User: The target is regulatory protein zeste from Bicyclus anynana: MNSTSKAAPMNKYEAMQLVRLVAASAALTTKNTNATNNKRKEEAWRTITAEFNAKTSGIPRSSSQLRLKWENLKKNARKRSARIRSGLKTGKVYFPPDEVLDKVASLLRSIQHTTPQHSIKRIERLEEEKCKARILRDNALADYLNAKKRKIDQENVEKEIVLAKLKVELENAKLENLKLRRDLNLSE

The starting nanobody, numbered sequentially along its chain: QVQLVETGGGLVQAGGSLRLSCAASGSLDSIDMMGWFRQAPGKEREFVATIIWFGSVTYYADSVKGRFTISRDNGKNMVYLQMHSLKPEDTAIYYCAASNSFVRSDAEYYDYWGQGTQVTVSS

Modelled complex:
Amino acid sequence: MNSTSKAAPMNKYEAMQLVRLVAASAALTTKNTNATNNKRKEEAWRTITAEFNAKTSGIPRSSSQLRLKWENLKKNARKRSARIRSGLKTGKVYFPPDEVLDKVASLLRSIQHTTPQHSIKRIERLEEEKCKARILRDNALADYLNAKKRKIDQENVEKEIVLAKLKVELENAKLENLKLRRDLNLSE
Amino acid sequence: QVQLVETGGGLVQAGGSLRLSCAASGSLDSIDMMGWFRQAPGKEREFVATIIWFGSVTYYADSVKGRFTISRDNGKNMVYLQMHSLKPEDTAIYYCAASNSFVRSDAEYYDYWGQGTQVTVSS
């Protein structure tokens, strides 16, 4: 029932190739939408479709399938951007990376010539710096604890030596006592 | 890892022309944008021009439109900035920059930077 044109969702490589082909198209990255632009957009999609199918090893896709996928990628990138903005307002800074949707978001910002309300790249850099600082603190703590353990181990060895010496001294004292008892004919 | 090396800077008279070159090397597969920025003494780094690395779509700062042309030669991994009708206010250190994302003028989104080349335009 389902044709090959509906069989497989795009993998990450295919989606990235589509995004790059759209980015390289002047017809698809301008703001103008007059009737002449619609003809140029149709021609651009034919070109993108041919190049996409030549570059990927999957099942060939139609122009309409690639256009639909592009619309869905834009929709999902806009939704992701809105979630990130909402999370930043509530102090939630971590979002799992999505390489494809982040690329689409960057392309959409580039087309609209807009700057994000919060610099996602600055936030990512700050998070990386926080992780590096935690690693440095954890390593310093580990070094301190290892040095403390070595000191305790050394103290334990020293105590074992003292104990061994005391055991010999006690045995010698016991032997001396026995000798003195024998010499004085005590019964012992 | 991407290295960018600028050449072609120098001293030129107002109204003159100059061509900057940027040689790119390293892991270029993930680069989306290549561009030029400039920084005059005491000023913030300013966008000049950018191009999609694998295409011909370009963007320019308003201050250089019609005078500057950005181009690329991916066979040589080169990006060029052809400058005409130079003015004393074009005097700056010019930096080549590359990004793993689609950006225009926002320097924060450029991941790799060259060391810069000085352009001085005398009146």

Expert: All structures and binding outcomes here are computed predictions, with no affinity measurements behind them.

User: The first candidate is S30R in CDR1, where Ser30 grazes target Arg20 and Lys103. Is binding preserved?

Expert: Essentially preserved, by prediction. Arg30 forms a salt bridge with target Glu99 without a clear gain, so the starting design stays.

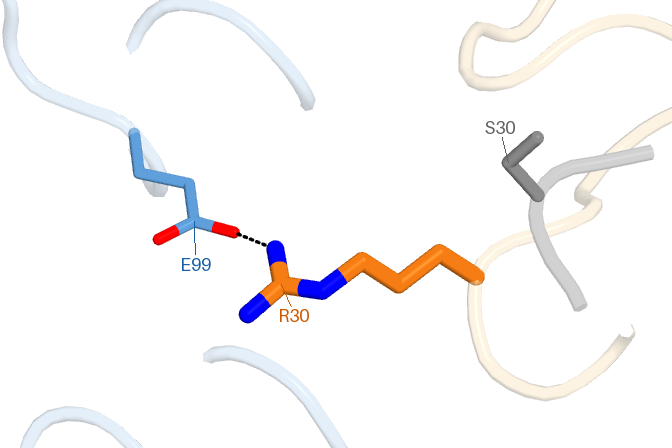
S30R beside target Glu99, with the old side chain gray, the new one orange and target residues blue. Throughout, dashed lines are the polar contacts of just the one model drawn; the text counts only contacts that most of the models share.

User: Asp29 in CDR1 brushes target Arg20. Does D29Y bind less well than the best design so far?

Expert: Yes, it is predicted to bind less well and is dropped. No reliable pose emerges, which so faint a contact doesn't explain.

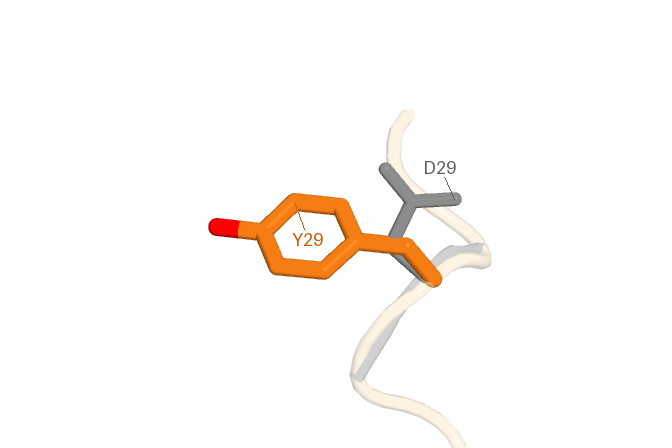
D29Y overlaid on the earlier pose, with no target residue close enough to draw.

User: In CDR3, Phe102 nestles against target Ala23, Lys103, Ser106 and Leu107, while Arg104 hydrogen-bonds to target Ser110 and His113. Do F102Y and R104E, together with D29S, help or harm?

Expert: They harm predicted binding greatly, leaving no dependable pose, and are discarded. A hydroxyl in a largely nonpolar patch or the charge reversal could be responsible, but no replacement is isolated.

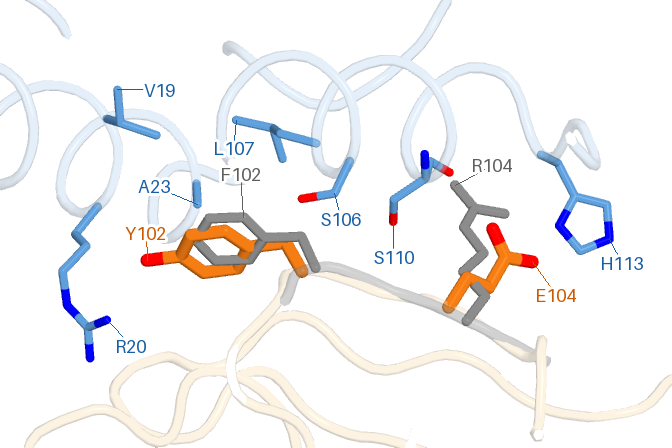
F102Y and R104E overlaid on the earlier pose, near target Ala23, Leu107, Ser110 and His113.

User: Asn100 in CDR3 makes a backbone hydrogen bond to target Lys103. Would you expect N100S to loosen the hold?

Expert: No, the modelled hold is about unchanged, and it isn't adopted. Serine keeps the bond, probably because it needs only the backbone.

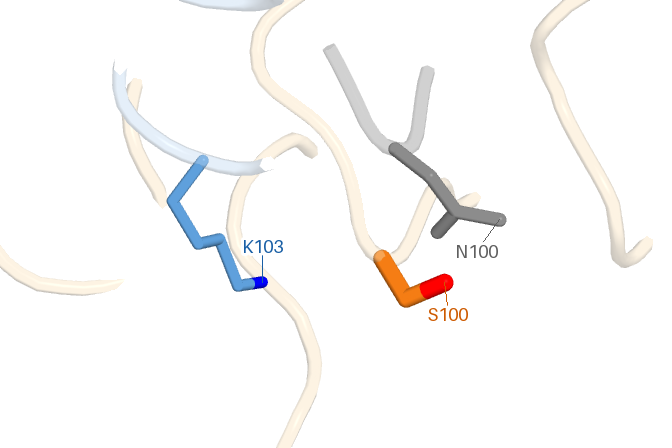
N100S beside target Lys103.

User: Asp32 in CDR1 forms salt bridges with target Arg20 and Lys103. Is binding preserved with D32Q?

Expert: No, predicted binding is reduced, so Asp32 stays. The pose becomes uncertain, likely because neutral glutamine cannot balance those positive charges.

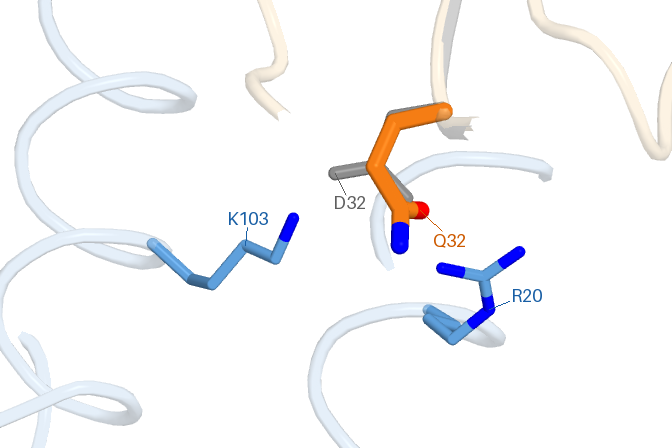
D32Q overlaid on the earlier pose, beside target Arg20 and Lys103.

User: Next come Y59R, N100S and R104Y. Tyr59 in CDR2 skims target Ser110, Asn100 bonds to target Lys103, and Arg104 to target Ser110 and His113. Does this candidate bind less well?

Expert: No, it is predicted to bind better and becomes the best design so far. Arg59 hydrogen-bonds to the target's Ser110 backbone, Tyr104 lies against Ser110 and His113, and Ser100 keeps its bond. Binder Val103 gains contact with target Ser106, while binder Tyr109 leaves target Pro116. Since N100S alone changed little, the other replacements probably matter more, though their shares are unknown.

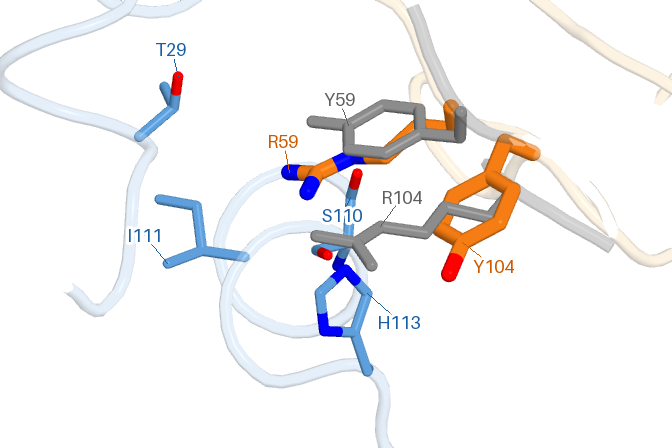
R104Y and Y59R near target Thr29, Ser110, Ile111 and His113.

User: With Arg59 and Tyr104 now engaging target Ser110, do R59T and Y104F help or harm?

Expert: They do great harm in the prediction, with no trustworthy pose, and are dropped. Threonine lacks arginine's reach and phenylalanine lacks tyrosine's hydroxyl; either loss might matter.

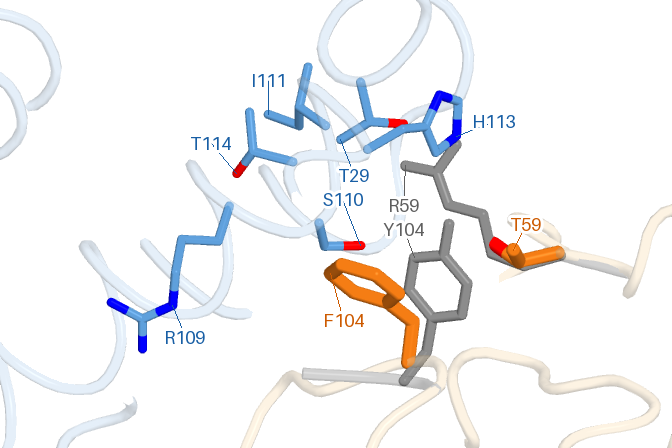
R59T and Y104F overlaid on the earlier pose, near target Thr29, Ser110 and His113.

User: Val103 in CDR3 rests against target Ser106. Would V103D loosen the hold?

Expert: No, it tightens the predicted hold greatly, giving a new best design so far. Asp103 keeps that contact and adds a salt bridge to target Arg109, the likely source of the gain. Binder Tyr109 also regains target Pro116, although binder Ile31 loses a backbone bond to target Arg20.

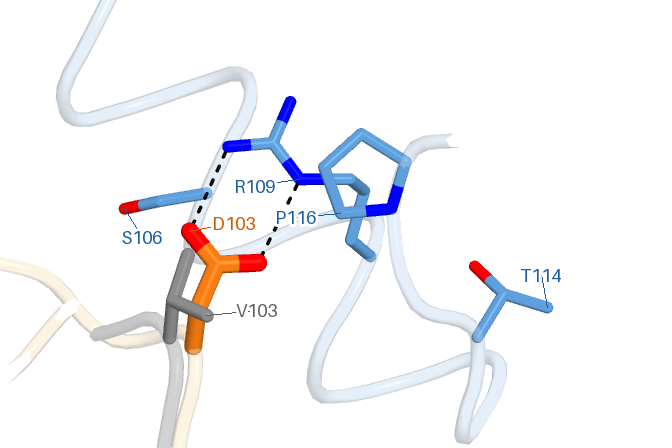
V103D near target Ser106, Arg109 and Pro116.

User: Ser100 bonds to target Lys103, Asp103 pairs with target Arg109, and Ser105 grazes target Thr115. Is binding preserved with S100R, D103E and S105D?

Expert: No, modelled binding is reduced, and none is kept. Arg100 retains the backbone bond, Glu103 retains the salt bridge, and Asp105 only brushes target His113. Binder Tyr104 gains contact with His113, but Arg59 loses target Ser110 and His113, and Phe102 loses its packing against target Ser106. The larger side chains may shift the loop, though none can be singled out.

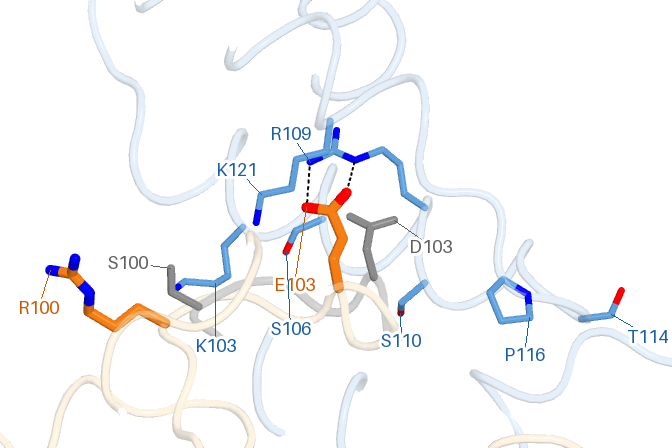
D103E and S100R near target Lys103, Ser106 and Arg109.

User: Asp29 now makes a backbone bond to target Arg20, and Glu108 in CDR3 skims target Arg122 and Arg125. Does a candidate with D29Y and E108A bind less well?

Expert: No, about as well by prediction, so the best design so far stands. Tyr29 keeps the bond, and Ala108 remains marginal. Binder Asp106 meets target Thr115, while Ser30 loses a backbone bond to target Arg20. D29Y hurt earlier, so its effect apparently depends on the surrounding sequence.

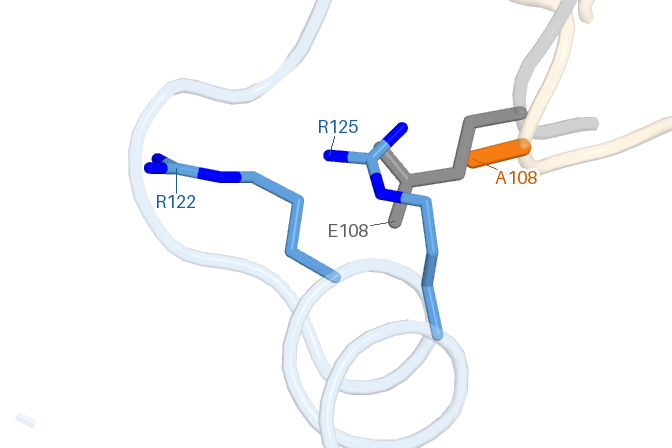
E108A near target Arg122 and Arg125.

User: Arg59 hydrogen-bonds to target Ser110 and leans on His113. Does R59K help or harm?

Expert: Neither, really, in the prediction, and Arg59 stays. Lys59 keeps only the His113 contact, while binder Ile31 regains its bond to target Arg20. A long, positive side chain may matter more than the Ser110 bonds.

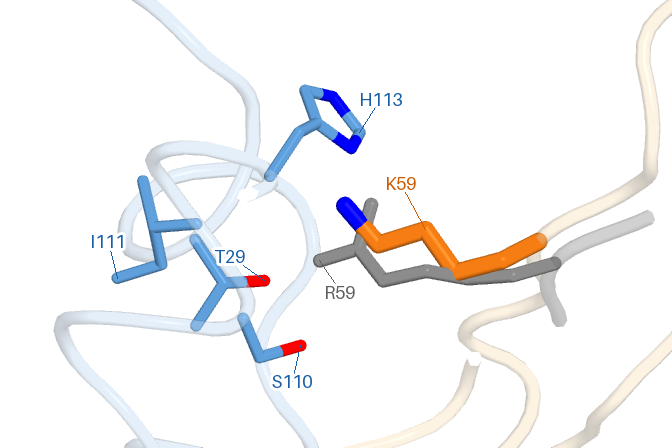
R59K near target Thr29, Ser110, Ile111 and His113.

User: Would R59Y and D103V, replacing the partners of target Ser110 and Arg109, loosen the hold?

Expert: Yes, the predicted hold loosens greatly, no convincing pose remains, and both are rejected. Losing the Asp103 salt bridge probably contributes, given its earlier effect, but R59Y may too.

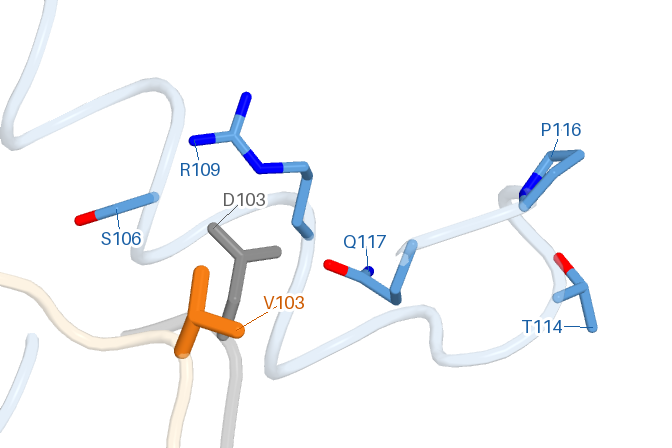
D103V overlaid on the earlier pose, near target Ser106, Arg109 and Pro116.

User: Val57 in CDR2 touches target Ala24 and Ala26, Arg59 bonds to target Ser110, and Phe102 sits by target Ala23 and Leu107. Is binding preserved with V57G, R59Y and F102Y?

Expert: No, computed binding is reduced, and they are dropped. Gly57 has no steady contact, and binder Phe54 loses target Arg20 and Ala24. Tyr59 and Tyr102 keep their packing but lose the bonds to target Ser110. Removing valine may unseat CDR2, though the causes cannot be separated.

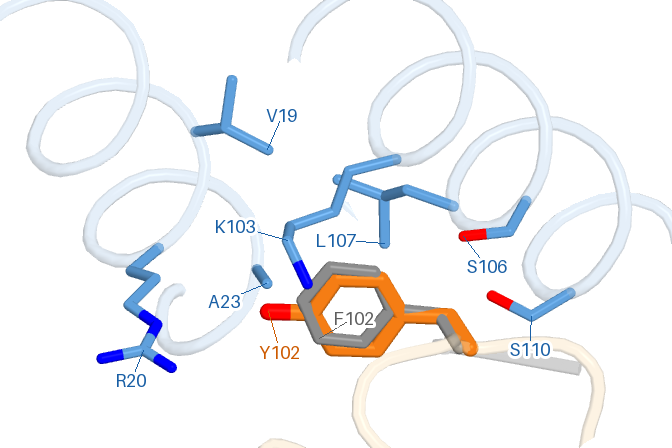
F102Y near target Ala23, Lys103, Ser106 and Leu107.

User: Ser30 makes a backbone bond to target Arg20, and Phe54 in CDR2 lies against target Arg20 and Ala24. Does a candidate with S30R and F54Y bind less well?

Expert: No, it is predicted to bind better and becomes the best design so far. Arg30 keeps the bond and pairs with target Glu99, Tyr54 keeps the ring's contacts, and Phe102 loses its backbone bond to target Ser110. The salt bridge may help, but S30R alone did little on the starting design, so neither replacement earns sole credit.

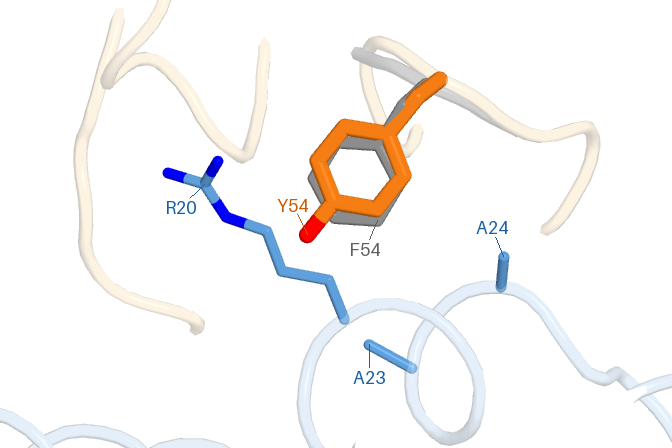
F54Y beside target Arg20, Ala23 and Ala24.

User: Tyr109 in CDR3 touches target Pro116 and Lys121 and hydrogen-bonds to Ser119. Does Y109R help or harm?

Expert: Neither, really, by prediction, so tyrosine stays. The new arginine loses Pro116 and approaches the like-charged target Arg109, but keeps Ser119 and Lys121, which may suffice.

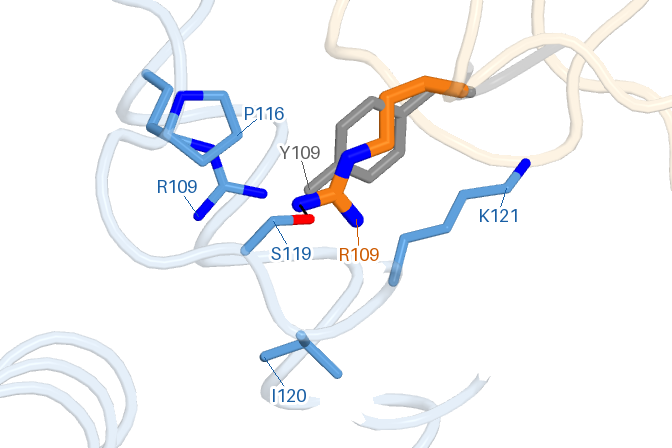
Binder replacement Y109R near target Arg109, Pro116, Ser119 and Lys121.

User: Which design is best overall, and what does this target want?

Expert: The best carries S30R, F54Y, Y59R, N100S, V103D and R104Y, and is predicted to bind far better than the start: QVQLVETGGGLVQAGGSLRLSCAASGSLDRIDMMGWFRQAPGKEREFVATIIWYGSVTRYADSVKGRFTISRDNGKNMVYLQMHSLKPEDTAIYYCAASSSFDYSDAEYYDYWGQGTQVTVSS

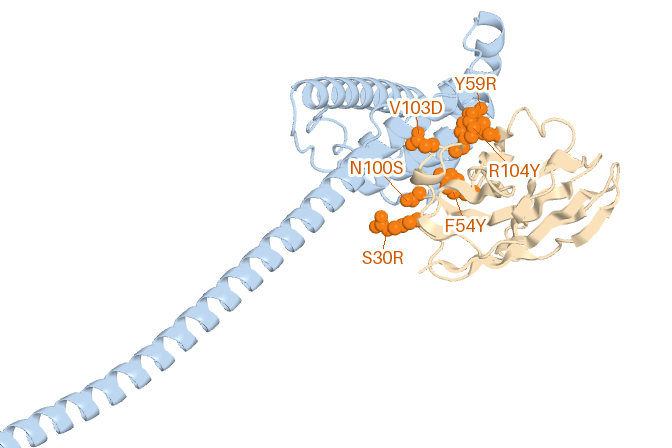
The final complex, with the target pale blue, the binder pale orange and changed side chains as orange spheres.

The predictions favor acidic side chains facing the target's positive charges, above all Asp103 against target Arg109 and Asp32 against target Arg20 and Lys103. Binder Asp111 also pairs with target Lys121, and Arg30 with target Glu99.

They favor hydrophobic cover too: Phe102 against target Ala23 and Leu107, and Ile52, Tyr54 and Val57 around target Ala24. Near target His113, they favor Tyr104 and a long, basic residue at binder position 59, whose hydrogen bond ends up on the target's Thr29 backbone.

Binder positions 108 and 109 appear more tolerant. The predictions argue against removing the charge at 32 or 103 and, less certainly because the replacements came in groups, against glycine at 57, tyrosine at 102, threonine or tyrosine at 59, and glutamate or phenylalanine at 104.